The target is a transporter from Leptospira.

Target sequence: MNFKLRSFFILFAFSVFVASSIEPKNKTNSPPKVSGYELVSNPSAAFGKTIQISGTVSEILYKGNSIRFLVYFSGKPVALDSDSSSLISNVQVGSYVSVCGFYLKDRELKSNGVPTSMPFILVDSPDCR

Starting minibinder sequence: SRADQEFVEKAKKFTSDKDLVAAVKEQAGKLSRAQKISLLYALIAEWQKEDNANVLLALRVVYRILKAE

Structure prediction before any mutation:
């Protein structure tokens, strides 16, 4: 009798394997990207996905060995943090950016001096390439 | 895991970004993909407790390694 389900338990990593196989192996084209609008409306849907933020920089929180800046979507800020020398050198308030990165979690940061919870993006690509 | 927490506490003590990056690459080189993902989540959890520059840099390095695989 072959119904003890020990083989079924060996499929323990099924969801892990499927997730890994689907996301990185989907096609030669870039994997689907989550927009800033999707991120601010449903942050949980962004988990494990590439986030593309395209918009105008509203505020720079820090500029030194890295740059941390805000972009607004539907009146809500998204924070981005990058070590890209091109962003550090060139980004100012009013700059248009199109960057890609990874959603870490929401963090309380100041937006115009007011503590505000917002999605925090670790920038990976300063031009989404 | 305890190994992840030990590395997280070690990472916070570096005074050189270059040395930290090298240590993260060395640690990740010993780990499977699943173990690197575990380390990434441990670094995220620590970053959530405190916005530590070393933890954020370590996070960035592990993420880049995983993305390149």
């Amino acid at each position: 009798m072959n119904f003890k389900l020990r083989s079924f338990f060996i499929l323990f990593a099924f969801s892990v394997f499927v997730a890994s196989s689907i996301e990185p192996k989907n096609k030669t084209n870039s994997p689907p990207k989550v927009s800033g609008y999707e991120l601010v409306s449903n942050p949980s849907a962004a988990f494990g996905k590439t986030i593309q933020i395209s918009g105008t920089v509203s505020e720079i929180l820090y500029k030194g060995n890295s740059i941390r800046f805000l972009v607004y979507f539907s009146g809500k800020p998204v924070a981005l943090d990058s070590d890209s020398s091109s962003l550090i050198s060139n980004v100012q308030v009013g700059s248009y950016v199109s960057v890609c990165g990874f959603y870490l979690k929401d963090r309380e940061l100041k937006s115009n001096g007011v503590p505000t919870s917002m999605p925090f993006i670790l920038v990976d690509s300063p031009d989404c390439r | 895991s305890r190994a992840d927490q030990e590395f997280v506490e070690k990472a916070k003590k570096f005074t050189s970004d270059k040395d930290l990056v090298a240590a993260v690459k060395e640690q990740a080189g010993k780990l499977s993909r699943a173990q690197k993902i575990s380390l990434l989540y441990a670094l995220i959890a620590e970053w959530q407790k405190e916005d530590n520059a070393n933890v954020l840099l370590a996070l960035r390095v592990v993420y880049r390694i995983l993305k390149a695989e």

All structures and changes in binding described here are computed predictions, not measurements.

Problem: The starting design is the first baseline. Binder Trp47, in helix 3, rests against target Leu104, Arg107 and Phe120, with a backbone hydrogen bond to Arg107. Binder Leu59, in helix 4, touches target Leu104. Is the variant with p.Trp47Phe and p.Leu59Ile predicted to be a stronger or weaker binder than the baseline?

Solution: Stronger, and it becomes the baseline. The binder shifts: its Phe47 keeps the tryptophan's neighbours, adds target Lys105 and moves its backbone hydrogen bond there, while Ile59 only grazes target Leu122. Binder Asp51 trades a salt bridge with target Arg68 for bridges with Lys105 and Arg107. The smaller ring may allow a better fit, but neither mutation is tested alone.

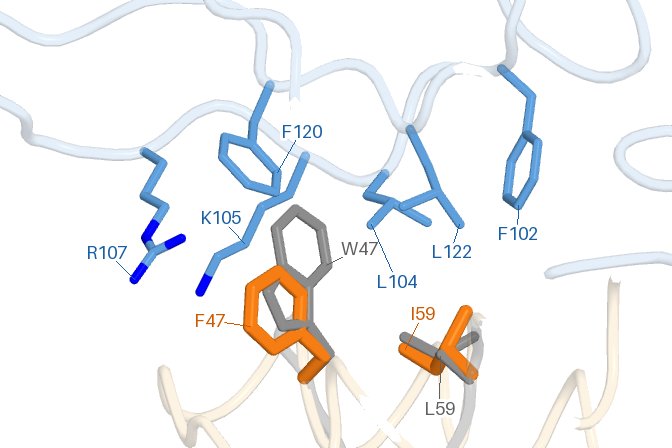
The p.Trp47Phe and p.Leu59Ile sites with the old binder overlaid on the new pose, showing old side chains in gray, new ones in orange and target residues, including Leu104, Lys105, Arg107 and Phe120, in blue. These views use one predicted model apiece and draw its polar contacts as dashes; only those that persist from model to model count as bonds in the text.

Problem: Binder Gln48, in helix 3, hydrogen-bonds to the backbone of target Leu104. Predict the consequence of p.Gln48Arg for target engagement.

Solution: Probably stronger engagement, and the mutation is carried forward. Arg48 keeps the hydrogen bond and also lies against target Phe47 and Lys105, suggesting that its longer side chain supplies packing as well as a polar tip. Elsewhere, binder Ile37 and Ile44 gain contact with target Ala19 and Phe47 respectively, and binder Tyr63 hydrogen-bonds to target Thr50.

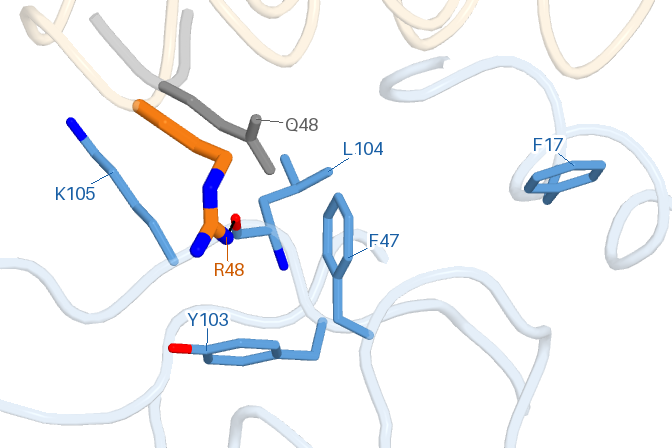
The p.Gln48Arg site with target Phe47, Leu104 and Lys105.

Problem: Binder Arg33, in helix 3, only brushes target Ile22. Is the p.Arg33Met variant predicted to be a stronger binder?

Solution: No, it is expected to bind about as well, so the baseline stands. Met33 finds no lasting partner, and binder Ile37 and Tyr63 lose touch with target Ala19 and Ile22 respectively. These contacts seem to contribute little in this baseline.

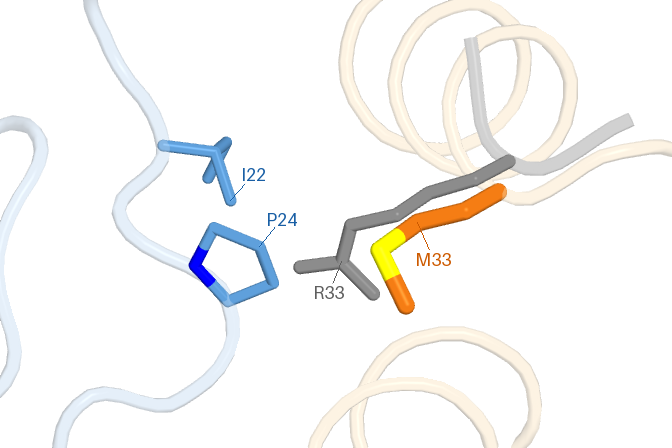
The p.Arg33Met site with target Ile22 and Pro24.

Problem: Binder Ile37, in helix 3, sits against target Ala19. Is the p.Ile37Val variant predicted to be a stronger or weaker binder than the baseline?

Solution: Neither, it is about on par and is not kept. The shorter valine has no stable target contact, while binder Tyr41 picks up target Ala19. Either that contact matters little or the tyrosine compensates.

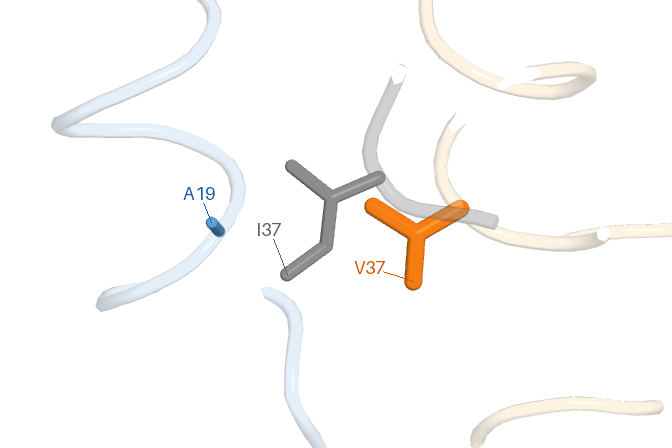
The p.Ile37Val site with target Ala19.

Problem: Binder Arg48 lies against target Phe47 and Lys105 and hydrogen-bonds to the Leu104 backbone. Predict the consequence of p.Arg48Leu for target engagement.

Solution: Probably much weaker engagement, so arginine stays. Leu48 touches target Phe14 and Lys105 and makes a backbone hydrogen bond to Lys105, but the bond to Leu104 is gone. Binder Asp51 also loses its salt bridge with target Lys105, and binder Ile44 leaves target Phe47. A purely hydrophobic side chain apparently cannot replace arginine's combination of reach and hydrogen bonding.

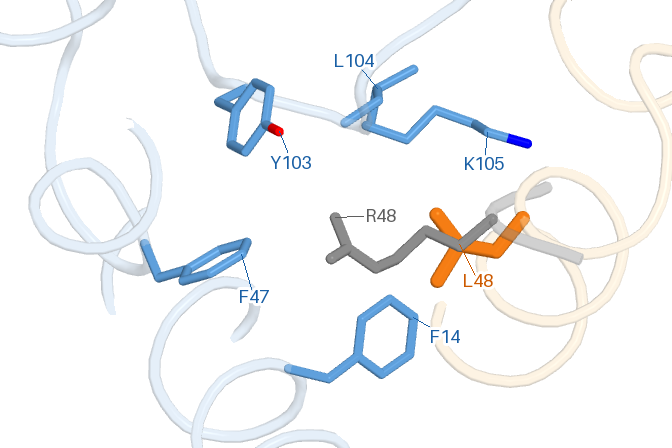
The p.Arg48Leu site with target Phe14, Phe47, Leu104 and Lys105.

Problem: Binder Tyr41, in helix 3, rests on target Val18 in this baseline. Is the p.Tyr41Phe variant predicted to be a stronger binder?

Solution: Yes, stronger, and this design becomes the baseline. Phe41 settles against target Phe47, Gly48 and Phe102, and binder Arg64 gains a salt bridge with target Asp124. A hydroxyl is costly to bury without a partner, so removing it plausibly lets the ring enter this nonpolar patch.

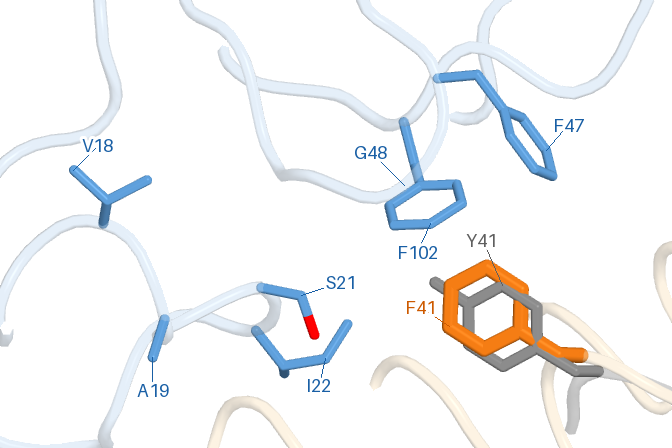
The p.Tyr41Phe site with target Val18, Phe47, Gly48 and Phe102.

Problem: Binder Ala28, in helix 2, has no consistent contact with the target. Is the p.Ala28Leu variant predicted to be a stronger or weaker binder than the baseline?

Solution: Neither, it is about on par, and alanine is retained. Leu28 does not engage the target either, so its extra hydrophobic surface presumably adds nothing to the interface.

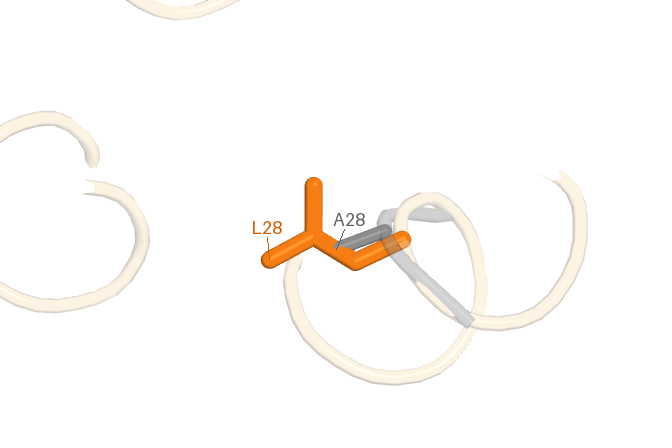
The p.Ala28Leu site, with the old binder overlaid on the new pose and no target residue near enough to draw.

Problem: In helix 3, binder Phe41 touches target Phe47, Gly48 and Phe102, while binder Ile44 touches target Phe47, Phe102 and Leu104. Predict the consequence of p.Phe41Leu together with p.Ile44Val for target engagement.

Solution: Probably weaker engagement, and neither mutation is kept. Both residues leave the aromatic patch, Leu41 for target Ser15 and Val44 for target Phe14. Binder Arg60 and Tyr63 lose their respective hydrogen bonds to target Val123 and Thr50. The smaller side chains likely fill the patch less well, though their separate effects are unknown.

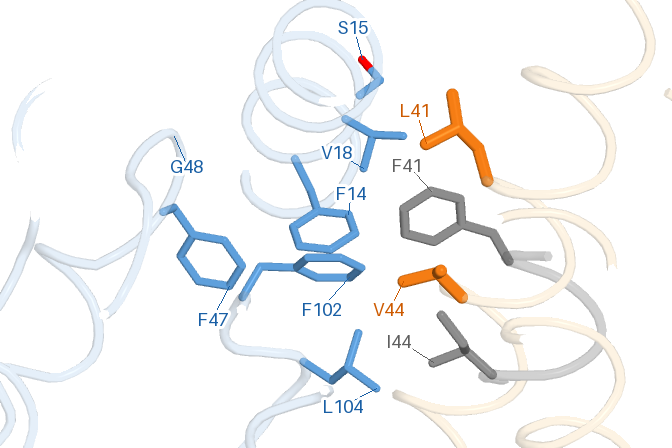
The p.Phe41Leu and p.Ile44Val sites with target Phe14, Ser15, Phe47, Phe102 and Leu104.

Problem: Binder Arg48 contacts target Phe47, Leu104 and Lys105. Binder Arg60, in helix 4, forms a salt bridge with target Asp81, hydrogen-bonds to the Asp81 and Val123 backbones, and lies along Ser82, Asp83 and Leu122. Is the variant with p.Arg48His and p.Arg60Tyr predicted to be a stronger binder?

Solution: No, it is modelled as a far weaker binder and is dropped. The binder shifts, and His48 keeps target Leu104 and Lys105 but loses target Phe47. Tyr60 preserves the packing without the salt bridge or hydrogen bonds. Losing a positive charge beside target Asp81 is a plausible cause, but either mutation could contribute.

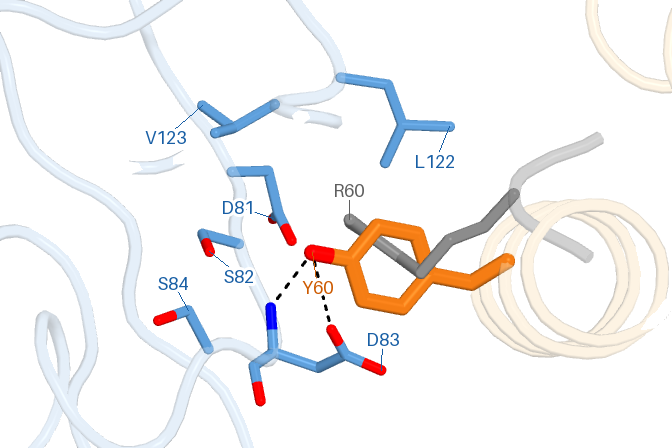
The p.Arg60Tyr site with target Asp81, Ser82, Asp83, Leu122 and Val123.

Problem: Binder Ile65, in helix 4, makes no lasting target contact. Is the p.Ile65Thr variant predicted to be a stronger or weaker binder than the baseline?

Solution: Weaker, so isoleucine stays. Thr65 is also off the interface, yet neighbouring Arg64 loses target Asp124 and binder Phe41 loses target Gly48. The effect looks indirect: a smaller, more polar residue may support the helix less well.

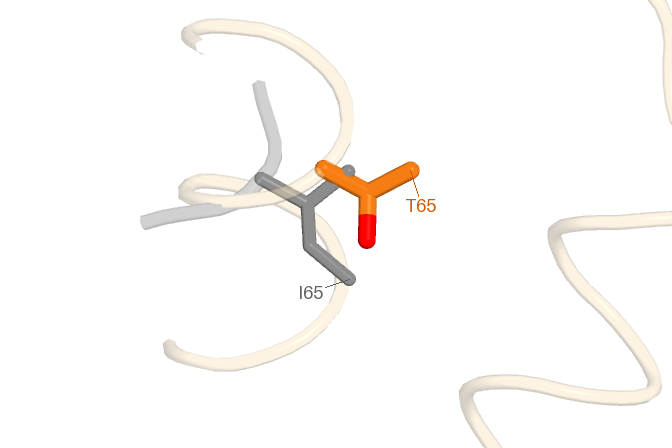
The p.Ile65Thr site, with no target residue near enough to draw.

Problem: Glu69, at the binder's C-terminus, has no regular partner on the target. Predict the consequence of p.Glu69Met for target engagement.

Solution: Probably much weaker engagement, and the baseline is unchanged. Met69 just grazes target Pro24. Farther away, binder Phe41 exchanges target Phe47 and Gly48 for Phe14, and binder Ile44 loses target Phe102. The contacts at position 69 do not explain so large an effect.

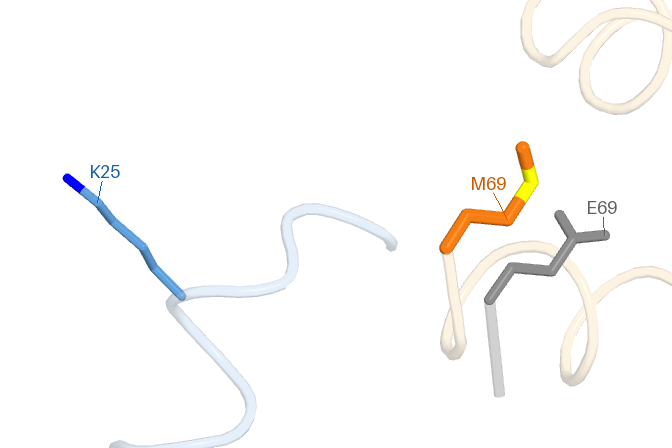
The p.Glu69Met site with target Lys25.

Problem: Binder Tyr63, in helix 4, hydrogen-bonds to target Thr50 and leans on Phe102 and Asp124. Is the p.Tyr63Leu variant predicted to be a stronger binder?

Solution: No, it is computed to be weaker, and tyrosine remains. Leu63 holds only target Phe102, and binder Arg60 loses its hydrogen bonds to the target backbone. Tyrosine probably suits this border between nonpolar and polar surfaces because it offers both a ring and a hydroxyl.

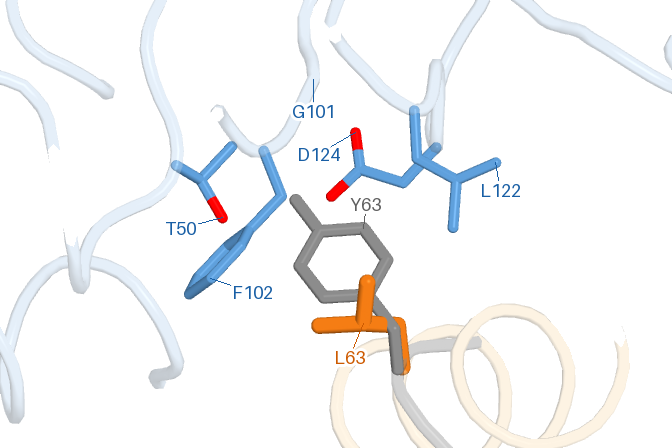
The p.Tyr63Leu site with target Thr50, Phe102 and Asp124.

Problem: Binder Arg60 bonds with target Asp81 and Val123 and touches Ser82, Asp83 and Leu122. Binder Leu66, also in helix 4, only skims target Ile22. Is the variant with p.Arg60Gln and p.Leu66Asp predicted to be a stronger or weaker binder than the baseline?

Solution: Far weaker, and both mutations are discarded. Gln60 retains only target Leu122, Asp66 still skims target Ile22, and binder Arg64 loses target Asp124. Neutral glutamine seems poorly matched to this acidic region, although Asp66 may also hurt by adding negative charge or unsettling the helix.

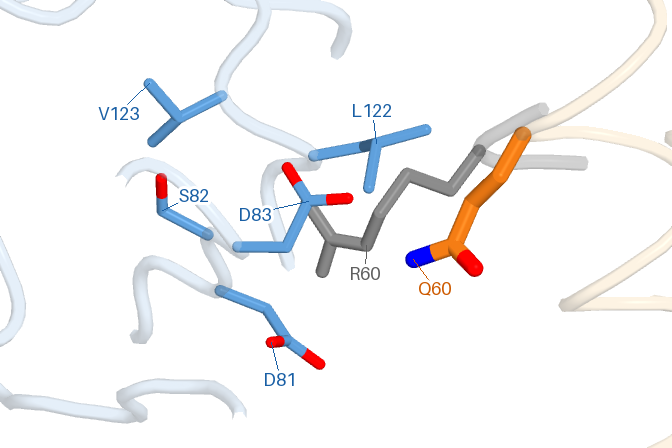
The p.Arg60Gln site with target Asp81, Asp83, Leu122 and Val123.

Problem: Binder Arg60 pairs with target Asp81, lies against Asp83 and reaches the Val123 backbone. Predict the consequence of p.Arg60Asp alone for target engagement.

Solution: Probably much weaker engagement, so the baseline holds. The variant cannot be placed reliably on the target, leaving its contacts unknown. A short, negative side chain would likely forfeit arginine's bonds and be repelled by target Asp81 and Asp83.

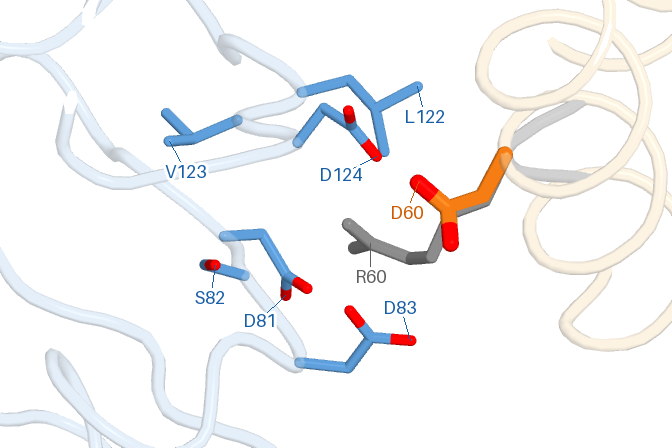
The p.Arg60Asp variant overlaid on the baseline pose, with target Asp81, Asp83, Val123 and Asp124.

Problem: Binder Asp51, in the loop between helices 3 and 4, forms salt bridges with target Lys105 and Arg107. Is the p.Asp51Gln variant predicted to be a stronger binder?

Solution: No, it is expected to be far weaker and is not adopted. Gln51 still touches both residues and hydrogen-bonds to target Arg107, but the salt bridges vanish. The binder moves, drawing its Phe41 off target Phe47 and Gly48 and its Ile44 off target Phe102. Negative charge here appears to anchor the binder in a way that polarity alone does not.

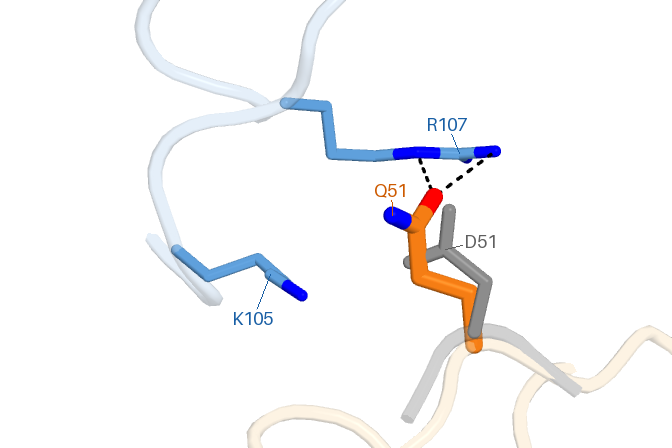
The p.Asp51Gln site with target Lys105 and Arg107.

Problem: In the present baseline, binder Arg33 hydrogen-bonds to the backbone of target Ile22, and binder Asp51 pairs with target Lys105 and Arg107. Is the variant with p.Arg33Val and p.Asp51Tyr predicted to be a stronger or weaker binder than the baseline?

Solution: Far weaker, and it is set aside. No trustworthy bound arrangement emerges, so new contacts cannot be read. Losing the charge at position 51 could account for this, as with glutamine, but valine's side chain also cannot make arginine's hydrogen bond, and the effects are not separated.

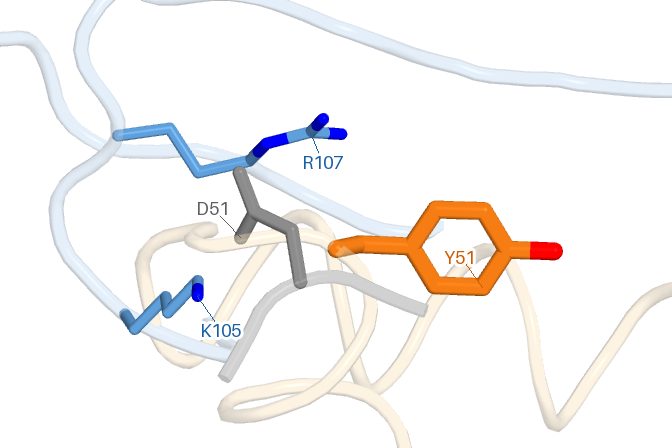
The p.Asp51Tyr site, with the variant overlaid on the baseline pose beside target Lys105 and Arg107.

Problem: Binder Arg33 hydrogen-bonds to the target's Ile22 backbone. Binder Arg48 does the same with target Leu104 and touches target Phe47 and Lys105. Predict the consequence of p.Arg33Lys together with p.Arg48Gln for target engagement.

Solution: Probably much weaker engagement, and both arginines stay. Lys33 merely brushes target Glu23, and Gln48 keeps only the hydrogen bond to target Leu104. Binder Ile44 loses target Phe47 and Phe102. This fits the earlier advantage of arginine over glutamine at position 48, though this design alone cannot apportion the loss.

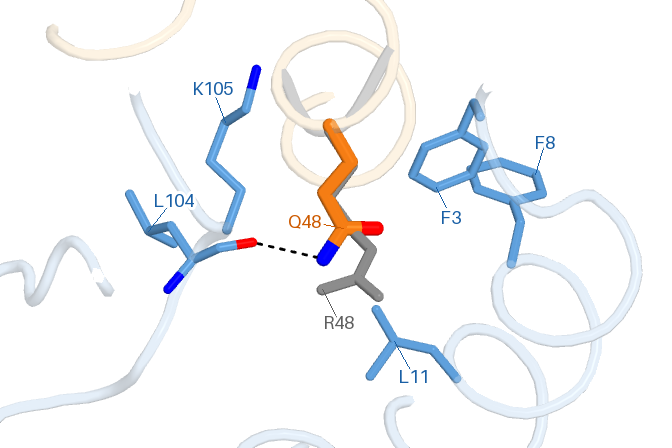
The p.Arg48Gln site with the old binder overlaid on the new pose, showing target Phe3, Phe8, Leu11, Leu104 and Lys105.

Problem: Binder Arg33 donates a hydrogen bond to the backbone of target Ile22. Is the variant with only p.Arg33Lys predicted to be a stronger binder?

Solution: No, it is modelled as weaker and is not kept. Lys33 has no stable target contact, and binder Phe41 and Ile44 lose part of their hold on the aromatic patch. Methionine is tolerated in an earlier baseline where Arg33 hardly touches the target, so arginine may matter only once its hydrogen bond forms. The milder decline here suggests that p.Arg48Gln adds to the loss in the preceding design.

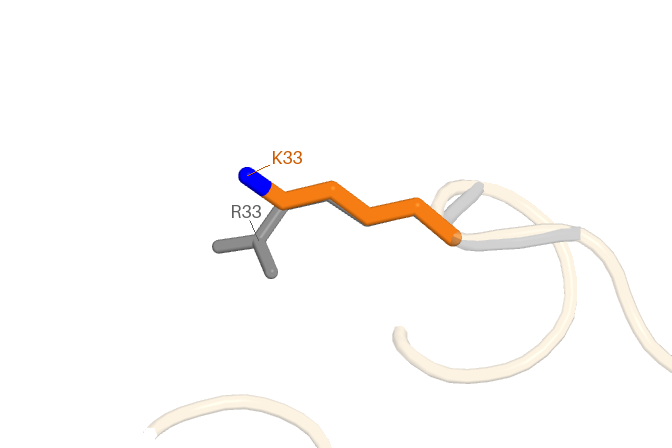
The p.Arg33Lys site, with the old binder overlaid on the new pose and no target residue near enough to draw.

The best design overall carries p.Tyr41Phe, p.Trp47Phe, p.Gln48Arg and p.Leu59Ile. It is predicted to bind far better than the starting design, and its interface is modelled with confidence.

Final sequence: SRADQEFVEKAKKFTSDKDLVAAVKEQAGKLSRAQKISLLFALIAEFRKEDNANVLLAIRVVYRILKAE

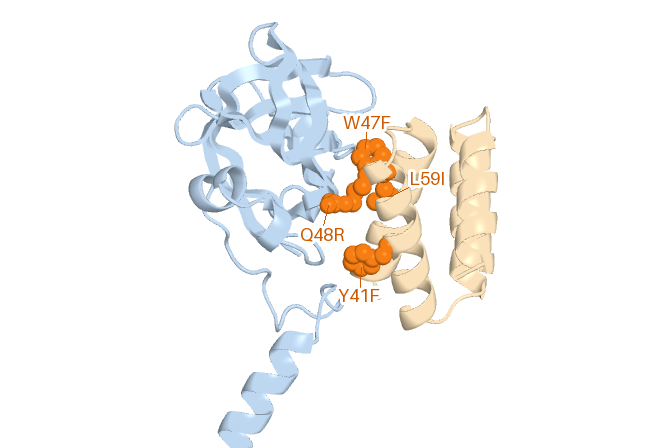
The whole final complex, with the target in pale blue, the binder in pale orange and the side chains that differ from the start as orange spheres.

The predictions favor a hydrophobic centre flanked by matched charges. At the centre, binder Phe41 and Ile44 cover the patch around target Phe47 and Phe102. Binder Phe47, introduced together with Ile59, lies on target Leu104, Lys105, Arg107 and Phe120, and binder Leu56 also meets Phe120. Arginine at binder position 48 and tyrosine at 63 each combine packing with a hydrogen bond. On one flank, a negative side chain at binder position 51 pairs with target Lys105 and Arg107. On the other, binder Arg60, supported by Arg64 and Lys67, faces target Asp81, Asp83 and Asp124.

The predictions disfavor removing the charge at binder position 51, replacing Arg48 or Arg60, shrinking positions 41 and 44 together, and placing leucine at 63 or lysine at 33. They also favor keeping binder Ile65 and Glu69, a reminder that a residue without lasting target contacts is not necessarily free to change.